The binder in this study, a nanobody, covered a surface of a Canibacter divalent metal cation (Fe/Co/Zn/Cd) transporter made of helices, strands and their connecting loops. Hydrophobic side chains lay there alongside acidic ones and a histidine. All structures and outcomes that follow were computed with a structural model, and remain plausible predictions untested by experiment.

Target sequence: MTSTSPAGAQPSDNELLQQLEAELLQITNIDRVVRVTLFHIDGETLVVGAKVSLPAELEMRQVSAALTVAERRINRLLPAAKHIFVTPDVYFDDTLTASTSTIVTLSYD

Starting nanobody sequence: QVQLQESGGGLVQAGGSLRLSCAASGSISRSSAMTWYRQAPGKQREWVATMYLPLLIRYASSVEGRFTLSRDNAKNTVYLQMNSLKPEDTAVYYCNLRDNSDDYWGQGTQVTVSS

Folding the sequences together gives this model.
Amino acid sequence: MTSTSPAGAQPSDNELLQQLEAELLQITNIDRVVRVTLFHIDGETLVVGAKVSLPAELEMRQVSAALTVAERRINRLLPAAKHIFVTPDVYFDDTLTASTSTIVTLSYD
Amino acid sequence: QVQLQESGGGLVQAGGSLRLSCAASGSISRSSAMTWYRQAPGKQREWVATMYLPLLIRYASSVEGRFTLSRDNAKNTVYLQMNSLKPEDTAVYYCNLRDNSDDYWGQGTQVTVSS
Repeated sequence: MTSTSPAGAQPSDNELLQQLEAELLQITNIDRVVRVTLFHIDGETLVVGAKVSLPAELEMRQVSAALTVAERRINRLLPAAKHIFVTPDVYFDDTLTASTSTIVTLSYD
Repeated sequence: QVQLQESGGGLVQAGGSLRLSCAASGSISRSSAMTWYRQAPGKQREWVATMYLPLLIRYASSVEGRFTLSRDNAKNTVYLQMNSLKPEDTAVYYCNLRDNSDDYWGQGTQVTVSS
């Protein structure tokens, strides 16, 4: 497959991932979405991991507030998510780095 | 408070199609997920497919490409369209609604695929 999409991605997957990334970019102090990954585990559990970039100069309380808002925004879009983890990164001057967002299905079979 | 009623099972020849329905009565939370499982005699229950929301549907590898979930919001009903059925698909199919700590199950509907 020569597509830039992750293996197993569907058109609706891309639309959902784009909605999640757009929502995160509206949050004060989040300046880049490094990735959003949805894990579907055991056919029963949906887990969301997001890595976002923030300015290095922020105080810890500002980082904490942005990550808390991010978790709430993700939960609003994906109410069935059992766990949401948002991890910070610091902004690098790397304007060519594309998001690597994807949805991964993990099941016993 | 939520009751699930499955329908649409039956006997079909290999290569055929069936459409299962799972109708929910009562209030359904936005955090709910609708899942189909199946269980053949003497085997463990097997996950088939889950709809978390219309844009997020996942299938077991054994059925991907052949089965399709869809939803009719007006009727509060989820459908499992099963195409290209194989004898290995023979099982009782169960609808599940999971909402936080609550599980709701239907009674199951038999699907039998003859060769």

Numbering runs sequentially along each chain, without an antibody scheme. Residues belong to the nanobody unless labelled as the target's. Each trial changed the reference, meaning the best design so far, and was compared with it.

## Trial 1: positions 30 and 31

The first trial put leucine in place of Arg30 and valine in place of Ser31. Both CDR1 residues had rested against target Pro79, and Arg30 had also hydrogen-bonded to the backbone of target Arg76.

The mutant was predicted to bind less avidly than the reference and was set aside. It found no reliable pose, leaving the cause open.

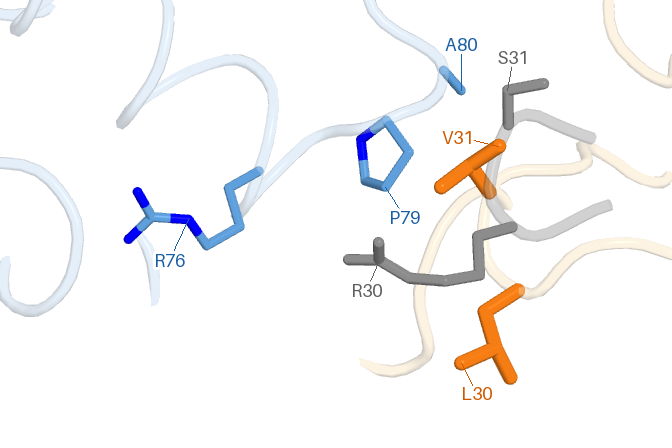
Leucine at 30 and valine at 31, laid onto the reference pose near target Arg76, Pro79 and Ala80, with old side chains gray, new ones orange and target residues blue. Here and below, any dashes link polar atoms that lie close in one sampled model; some don't hold up in repeat predictions, and the text doesn't count them.

## Trial 2: positions 52, 56 and 98

Aspartate replaced Tyr52, proline replaced Leu56 and alanine replaced Arg98. In CDR2, Tyr52 had hydrogen-bonded to target His40 and touched target Leu46 and Ala80, while Leu56 had met target Leu16, Leu46 and Ile103. Arg98, in CDR3, had lain against target Glu44.

These changes undermined the modelled interaction and were dropped. No dependable complex emerged, perhaps because so much contact surface was removed at once.

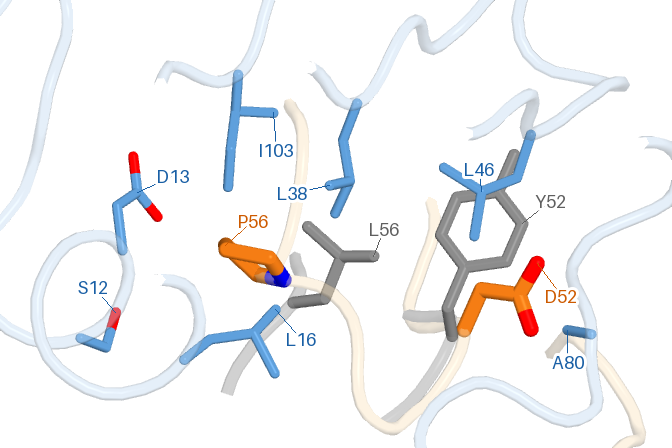
Aspartate at 52 and proline at 56, overlaid on the reference pose near target Leu16, Leu46 and Ile103.

## Trial 3: positions 30 and 53

Leucine in place of Arg30, the partner of target Arg76 and Pro79, came with phenylalanine in place of Leu53, which had grazed target Leu77 and Leu78.

This variant's predicted binding was weaker, and the reference stood. Its placement was uncertain, so the nearby leucines offered no evident home for a larger hydrophobic group.

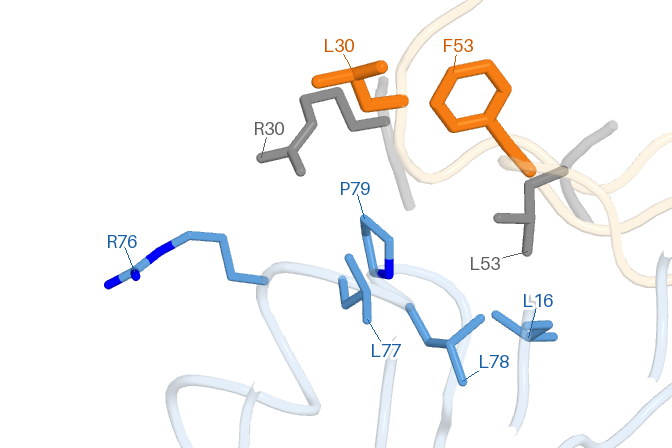
Leucine at 30 and phenylalanine at 53, near target Arg76, Leu77, Leu78 and Pro79.

## Trial 4: positions 55 and 58

Phenylalanine replaced Leu55, which had brushed target Ser12, Asp13 and Glu15. Threonine replaced Arg58, which had formed a salt bridge with target Asp13 and lain against target His40 and Ile103.

Calculations indicated that the pair disfavored complex formation, and it was discarded. The pose was unresolved, but a short, neutral threonine could not have supplied the salt bridge.

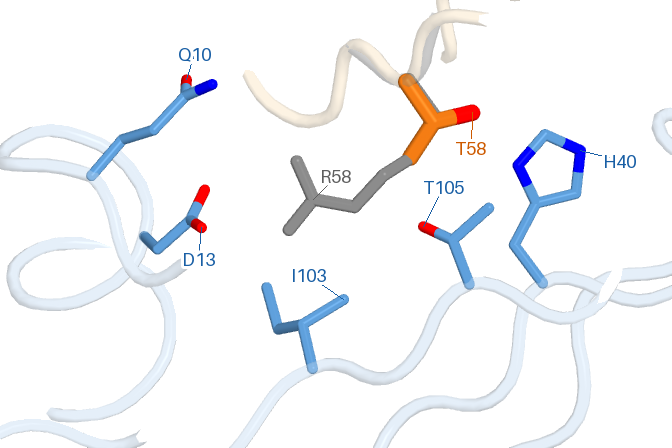
Threonine at 58, overlaid on the reference pose near target Asp13, His40 and Ile103.

## Trial 5: positions 35 and 55

This trial placed serine at Thr35 and alanine at Leu55. The old residues had made only glancing contacts, Thr35 with target Gly43 and Leu55 around target Ser12.

The changes appeared detrimental to predicted binding and were not kept. The model could not settle on a pose, and such light contacts did not explain the loss.

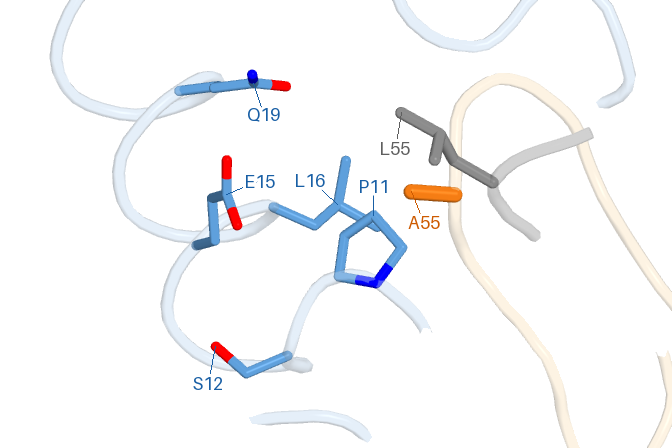
Alanine at 55, near target Ser12, Glu15 and Leu16.

## Trial 6: positions 52 and 56

Threonine in place of Tyr52 was paired with isoleucine in place of Leu56. Both old side chains had pressed on target Leu46, with Tyr52 also bonding to target His40.

The pair was classed as reducing predicted affinity and was rejected. No trustworthy pose formed. Threonine probably lacked tyrosine's reach, and isoleucine, which branches closer to the backbone than leucine, may have fitted differently.

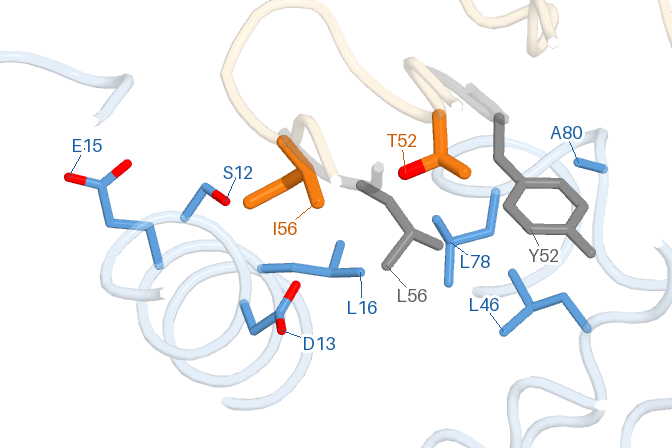
Threonine at 52 and isoleucine at 56, near target Leu16, Leu46 and Ala80.

## Trial 7: positions 33 and 53

Phenylalanine replaced Ala33, which had made no lasting target contact, and threonine replaced Leu53, at the fringe of target Leu77 and Leu78.

The mutant was expected to bind far more avidly and became the reference. Phe33 reached target Gly43 and Ala80, while Thr53 remained peripheral. Tyr52 lost its contact with target Ala80, and Trp47 its contact with target Ser107. The ring plausibly filled unused space, although its contribution could not be separated from the threonine's.

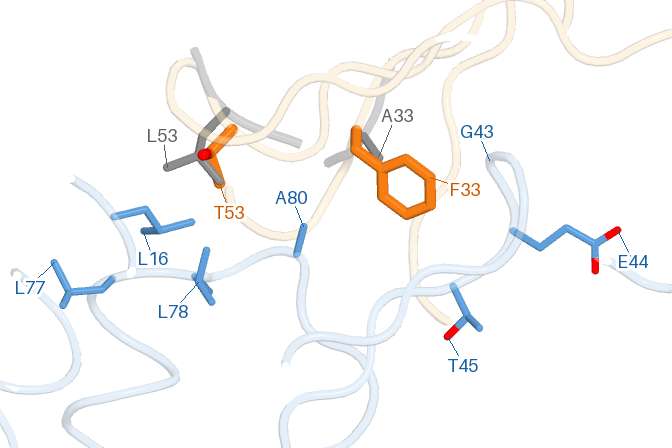
Phenylalanine at 33 and threonine at 53, near target Gly43, Leu77, Leu78 and Ala80.

## Trial 8: positions 33 and 98

Proline took the place of Phe33, which had covered target Gly43 and Ala80. Glutamate took the place of Arg98, which had touched target Glu44 and hydrogen-bonded to the backbone of target Gly43.

The modelled interaction was severely undermined, and the reference was retained. No pose was secure. Loss of the ring and repulsion from target Glu44 were both possible causes.

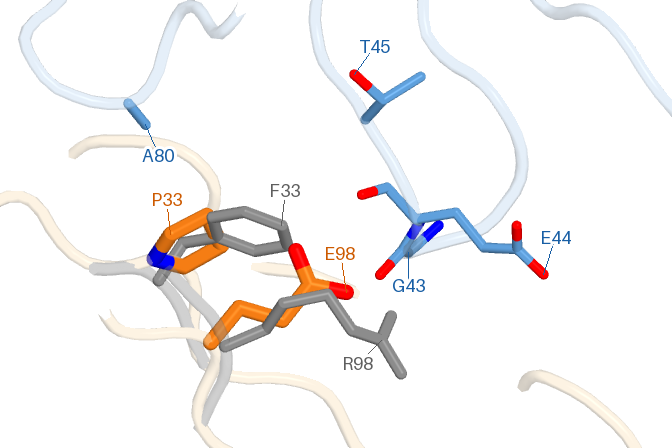
Proline at 33 and glutamate at 98, overlaid on the reference pose near target Gly43, Glu44 and Ala80.

## Trial 9: positions 58 and 98

Glutamate replaced both Arg58 and Arg98, which had faced target Asp13 and Glu44 respectively.

Predicted binding was far weaker, with no reliable pose, and the variant was abandoned. Each change put a negative charge opposite an acidic target residue, making repulsion a likely explanation.

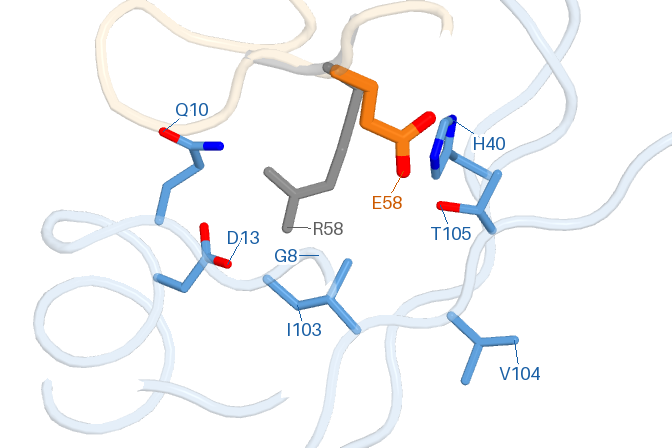
Glutamate at 58, overlaid on the reference pose near target Asp13, His40 and Ile103.

## Trial 10: positions 52 and 55

Tryptophan replaced Tyr52, which had hydrogen-bonded to target His40 and the target Gly43 backbone. Valine replaced Leu55, which in this reference lay against target Ser12 and Leu16 and bonded to that serine through its own backbone.

Calculations indicated that the changes strongly disfavored the complex, so neither was kept. The pose was undetermined. Tryptophan lacks tyrosine's hydroxyl and valine is shorter than leucine, and either difference might have mattered.

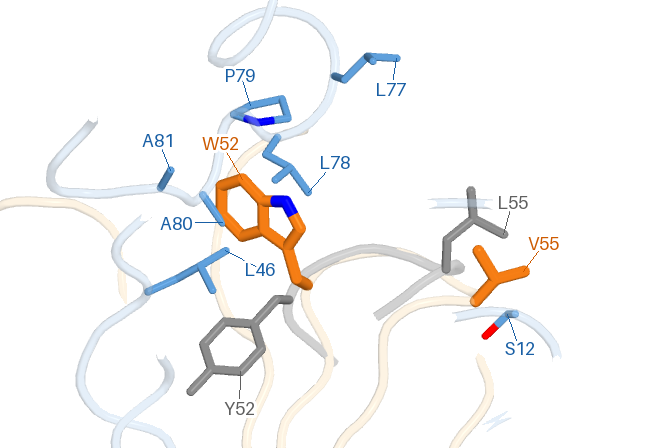
Tryptophan at 52 and valine at 55, overlaid on the reference pose near target Ser12, Leu46 and Ala80.

## Trial 11: positions 33 and 56

Tryptophan in place of Phe33 enlarged the ring beside target Gly43 and Ala80. Valine in place of Leu56 shortened the side chain among target Leu16, Leu38, Leu46 and Ile103.

The pair appeared highly detrimental to computed binding and was dropped. No convincing complex formed, possibly through crowding at 33 or an unfilled hydrophobic hollow at 56.

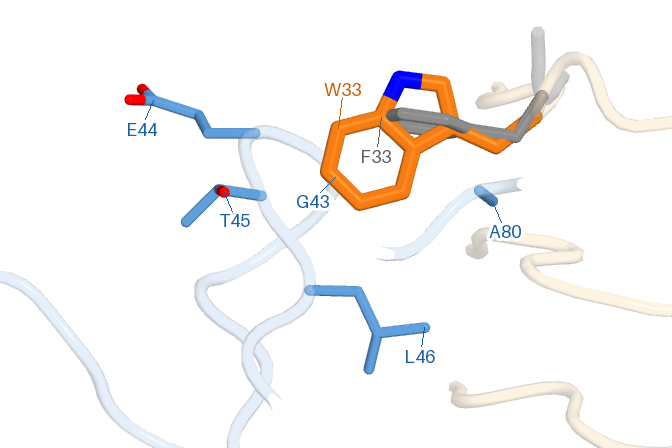
Tryptophan at 33, overlaid on the reference pose near target Gly43, Glu44 and Ala80.

## Trial 12: positions 31 and 52

Leucine replaced Ser31, which had skimmed target Pro79 and Ala80. Histidine replaced Tyr52, the neighbor of target His40, Gly43 and Leu46.

The changes were rated as sharply reducing predicted affinity, and the reference held. The pose was again uncertain. Histidine can form hydrogen bonds, but may have been too short to reproduce tyrosine's.

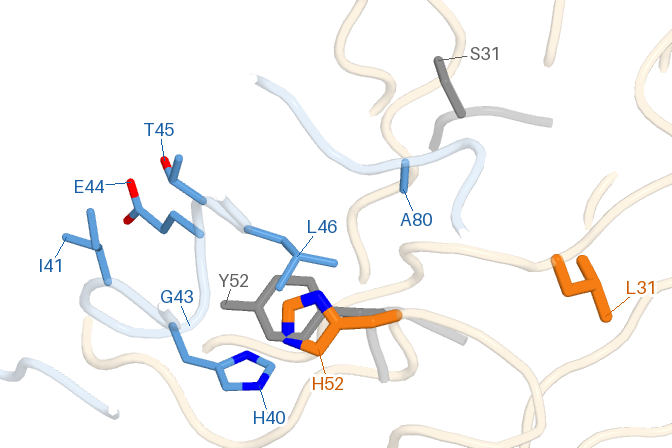
Leucine at 31 and histidine at 52, near target His40, Gly43, Leu46 and Ala80.

## Trial 13: positions 53 and 55

Lysine replaced Thr53, at the edge of target Leu77 and Leu78, and tryptophan replaced Leu55, against target Ser12 and Leu16.

The mutant was predicted to bind far less avidly and was discarded. It had no dependable pose. A charge beside leucines or a bulky ring against the helix could each have been responsible.

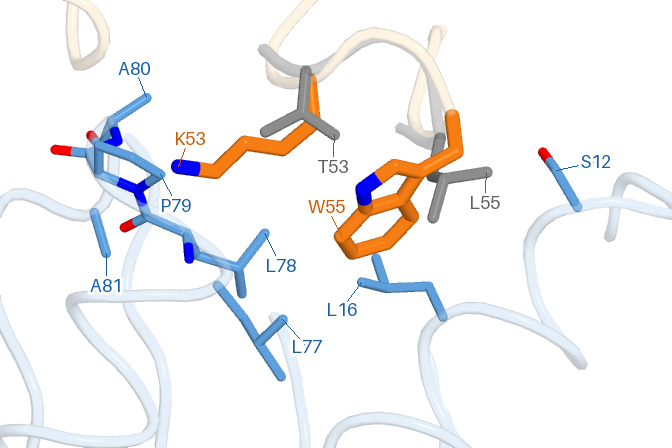
Lysine at 53 and tryptophan at 55, overlaid on the reference pose near target Ser12, Leu16, Leu77 and Leu78.

## Trial 14: positions 57 and 98

Leucine in place of Ile57, which had grazed target Gln10, accompanied lysine in place of Arg98, which had engaged target Gly43 and Glu44.

These changes reinforced the modelled interaction, and the variant became the reference. Both new residues kept their predecessors' contacts, and framework Tyr37 gained a hydrogen bond to target Glu44. Lysine preserved the positive charge, and its smaller tip may have let the glutamate settle differently, though neither change was tested alone.

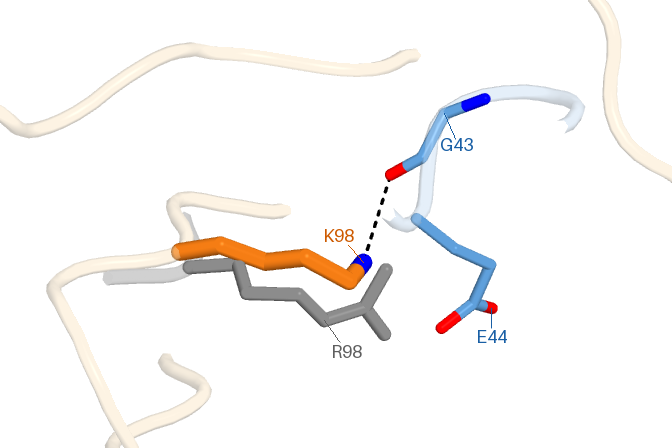
Lysine at 98, near target Gly43 and Glu44.

## Trial 15: positions 30, 34 and 35

Proline replaced Arg30, tryptophan replaced Met34 and isoleucine replaced Thr35. Arg30 had contacted target Arg76 and Pro79, Thr35 had brushed target Gly43, and Met34 had lacked a consistent partner.

Predicted binding was stronger, and all three changes were carried forward. Pro30 only skimmed target Pro79, and Trp34 made no stable target contact. Ile35 and Phe33 now lay against target Glu44, and Ser31 against target Pro79. Framework Trp47 gained a hydrogen bond to the target Gly43 backbone, while Phe33 and Thr50 stopped packing on that glycine and Trp47 left target Asp42. A reshaped CDR1 may have fitted better, outweighing the loss of Arg30's hydrogen bond.

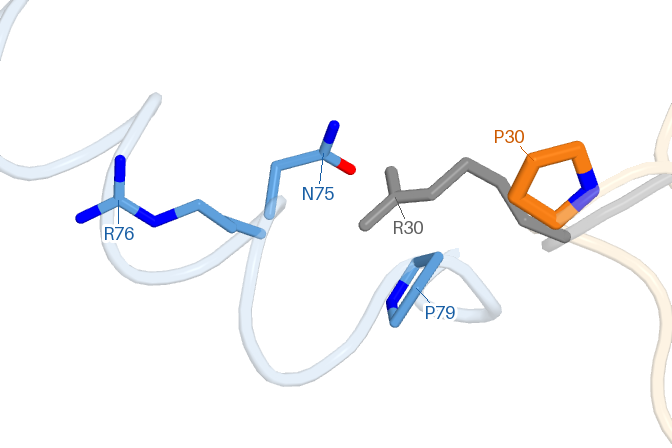
Proline at 30, near target Asn75, Arg76 and Pro79.

## Trial 16: positions 33 and 55

Glutamine replaced Phe33, which had rested on target Glu44 and Ala80. Tyrosine replaced Leu55, which had lain along target Ser12, Glu15 and Leu16.

Calculations indicated that the pair strongly disfavored complex formation, and it was rejected. The nanobody shifted, with Gln33 bonding to the target Glu44 backbone and Tyr55 meeting target Pro11. Thr50 regained target Gly43, but Leu56 lost target Leu38 and Ile103, and Tyr52 lost a hydrogen bond to the target Thr45 backbone. The new contacts probably could not repay this loosening of CDR2.

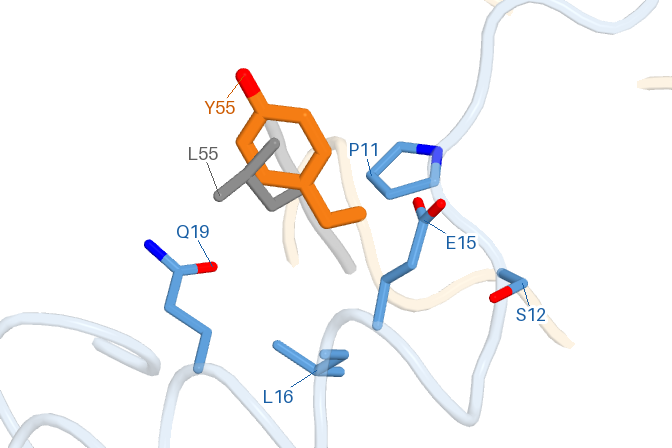
Tyrosine at 55, near target Pro11, Ser12, Glu15 and Leu16.

## Trial 17: positions 32 and 54

Glycine replaced Ser32, which had no regular target contact, and leucine replaced Pro54, which had just reached target Ser12.

The changes appeared inconsequential for predicted binding, so the reference stayed. Both positions remained marginal, which probably explained the tolerance. A new hydrogen bond from framework Glu64 to the target Gly8 backbone brought no clear benefit.

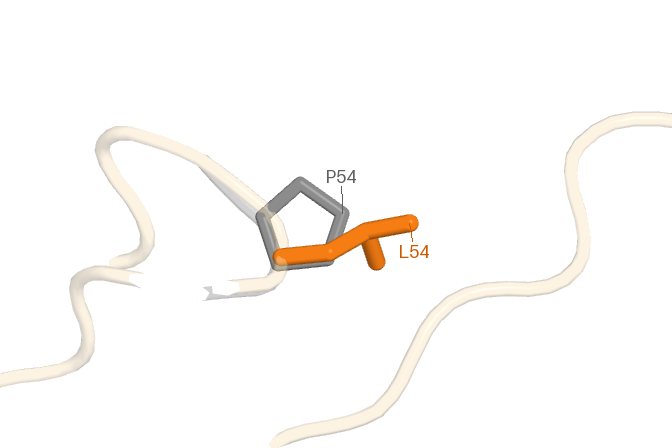
Leucine at 54, with no target residue close enough to be drawn.

## Trial 18: positions 31 and 33

Arginine replaced Ser31, next to target Pro79, and lysine replaced Phe33, next to target Glu44 and Ala80.

The pair was classed as roughly neutral for predicted affinity and was not adopted. Arg31 kept the proline contact. Lys33 lost target Ala80 but lay along target Glu44 and hydrogen-bonded to its backbone. In this pairing an aromatic ring was dispensable, perhaps because a long, positive side chain also suited the glutamate.

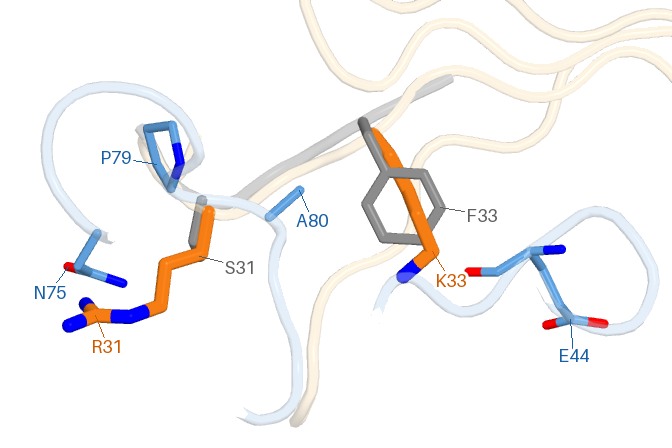
Arginine at 31 and lysine at 33, near target Glu44, Pro79 and Ala80.

## Trial 19: positions 30, 33 and 52

Leucine replaced Pro30, which had grazed target Pro79, and tyrosine replaced Phe33, beside target Glu44 and Ala80. Valine replaced Tyr52, which had spanned target His40, Glu44, Thr45, Leu46 and Ala80.

The mutant was expected to bind far less avidly and was set aside. No credible pose remained. Removing Tyr52's broad contact and hydrogen bonds was a likely cause, though the other changes could have contributed.

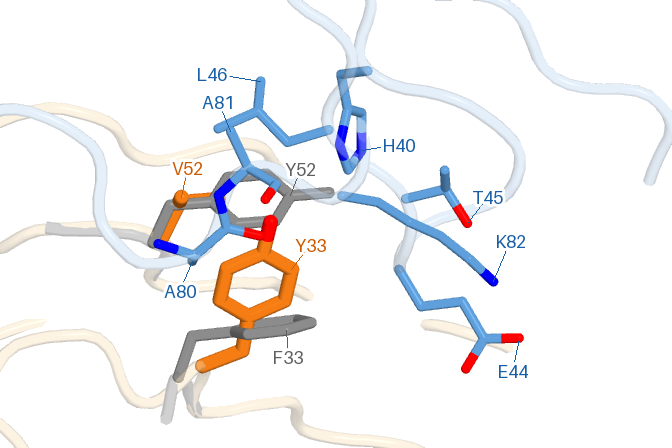
Tyrosine at 33 and valine at 52, overlaid on the reference pose near target His40, Glu44, Leu46 and Ala80.

## What the predictions favored

The best design came from trial 15 and combined Pro30, Phe33, Trp34, Ile35, Thr53, Leu57 and Lys98. It was predicted to bind far better than the starting nanobody, with a confidently modelled interface.

Final nanobody sequence: QVQLQESGGGLVQAGGSLRLSCAASGSISPSSFWIWYRQAPGKQREWVATMYTPLLLRYASSVEGRFTLSRDNAKNTVYLQMNSLKPEDTAVYYCNLKDNSDDYWGQGTQVTVSS

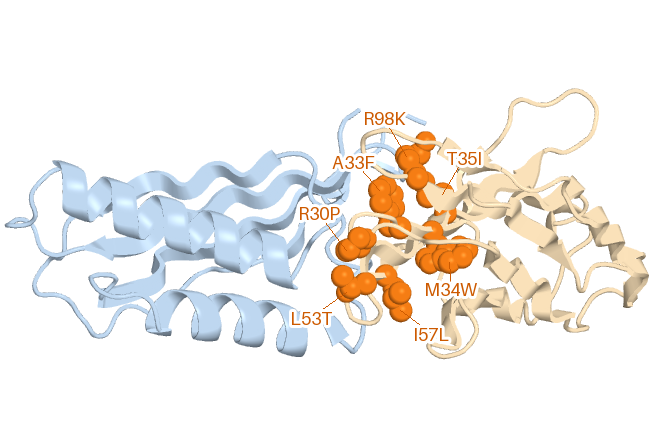
The final complex, with the target pale blue, the nanobody pale orange and side chains that differ from the start shown as orange spheres.

The predictions favored a CDR2 with tyrosine at 52, bonding to target His40 and the target Thr45 backbone, and leucines at 55 and 56, covering the helix around target Leu16 and the hydrophobic patch of target Leu38, Leu46 and Ile103. They also favored positive charges at 58 and 98, forming salt bridges with target Asp13 and Glu44.

Target Glu44 was further enclosed by Phe33, Ile35 and a hydrogen bond from Tyr37, while Trp47 and Thr50 bonded to the target Gly43 backbone. There was some latitude at 32 and 54, and for arginine at 31 together with lysine at 33.

Because changes always came in groups, the lessons for single positions remained inferences. Still, every variant that altered Tyr52, Leu55 or Leu56 fared worse, even with similar side chains. The predictions favored keeping those three, and avoiding neutral or acidic replacements at 58 and 98.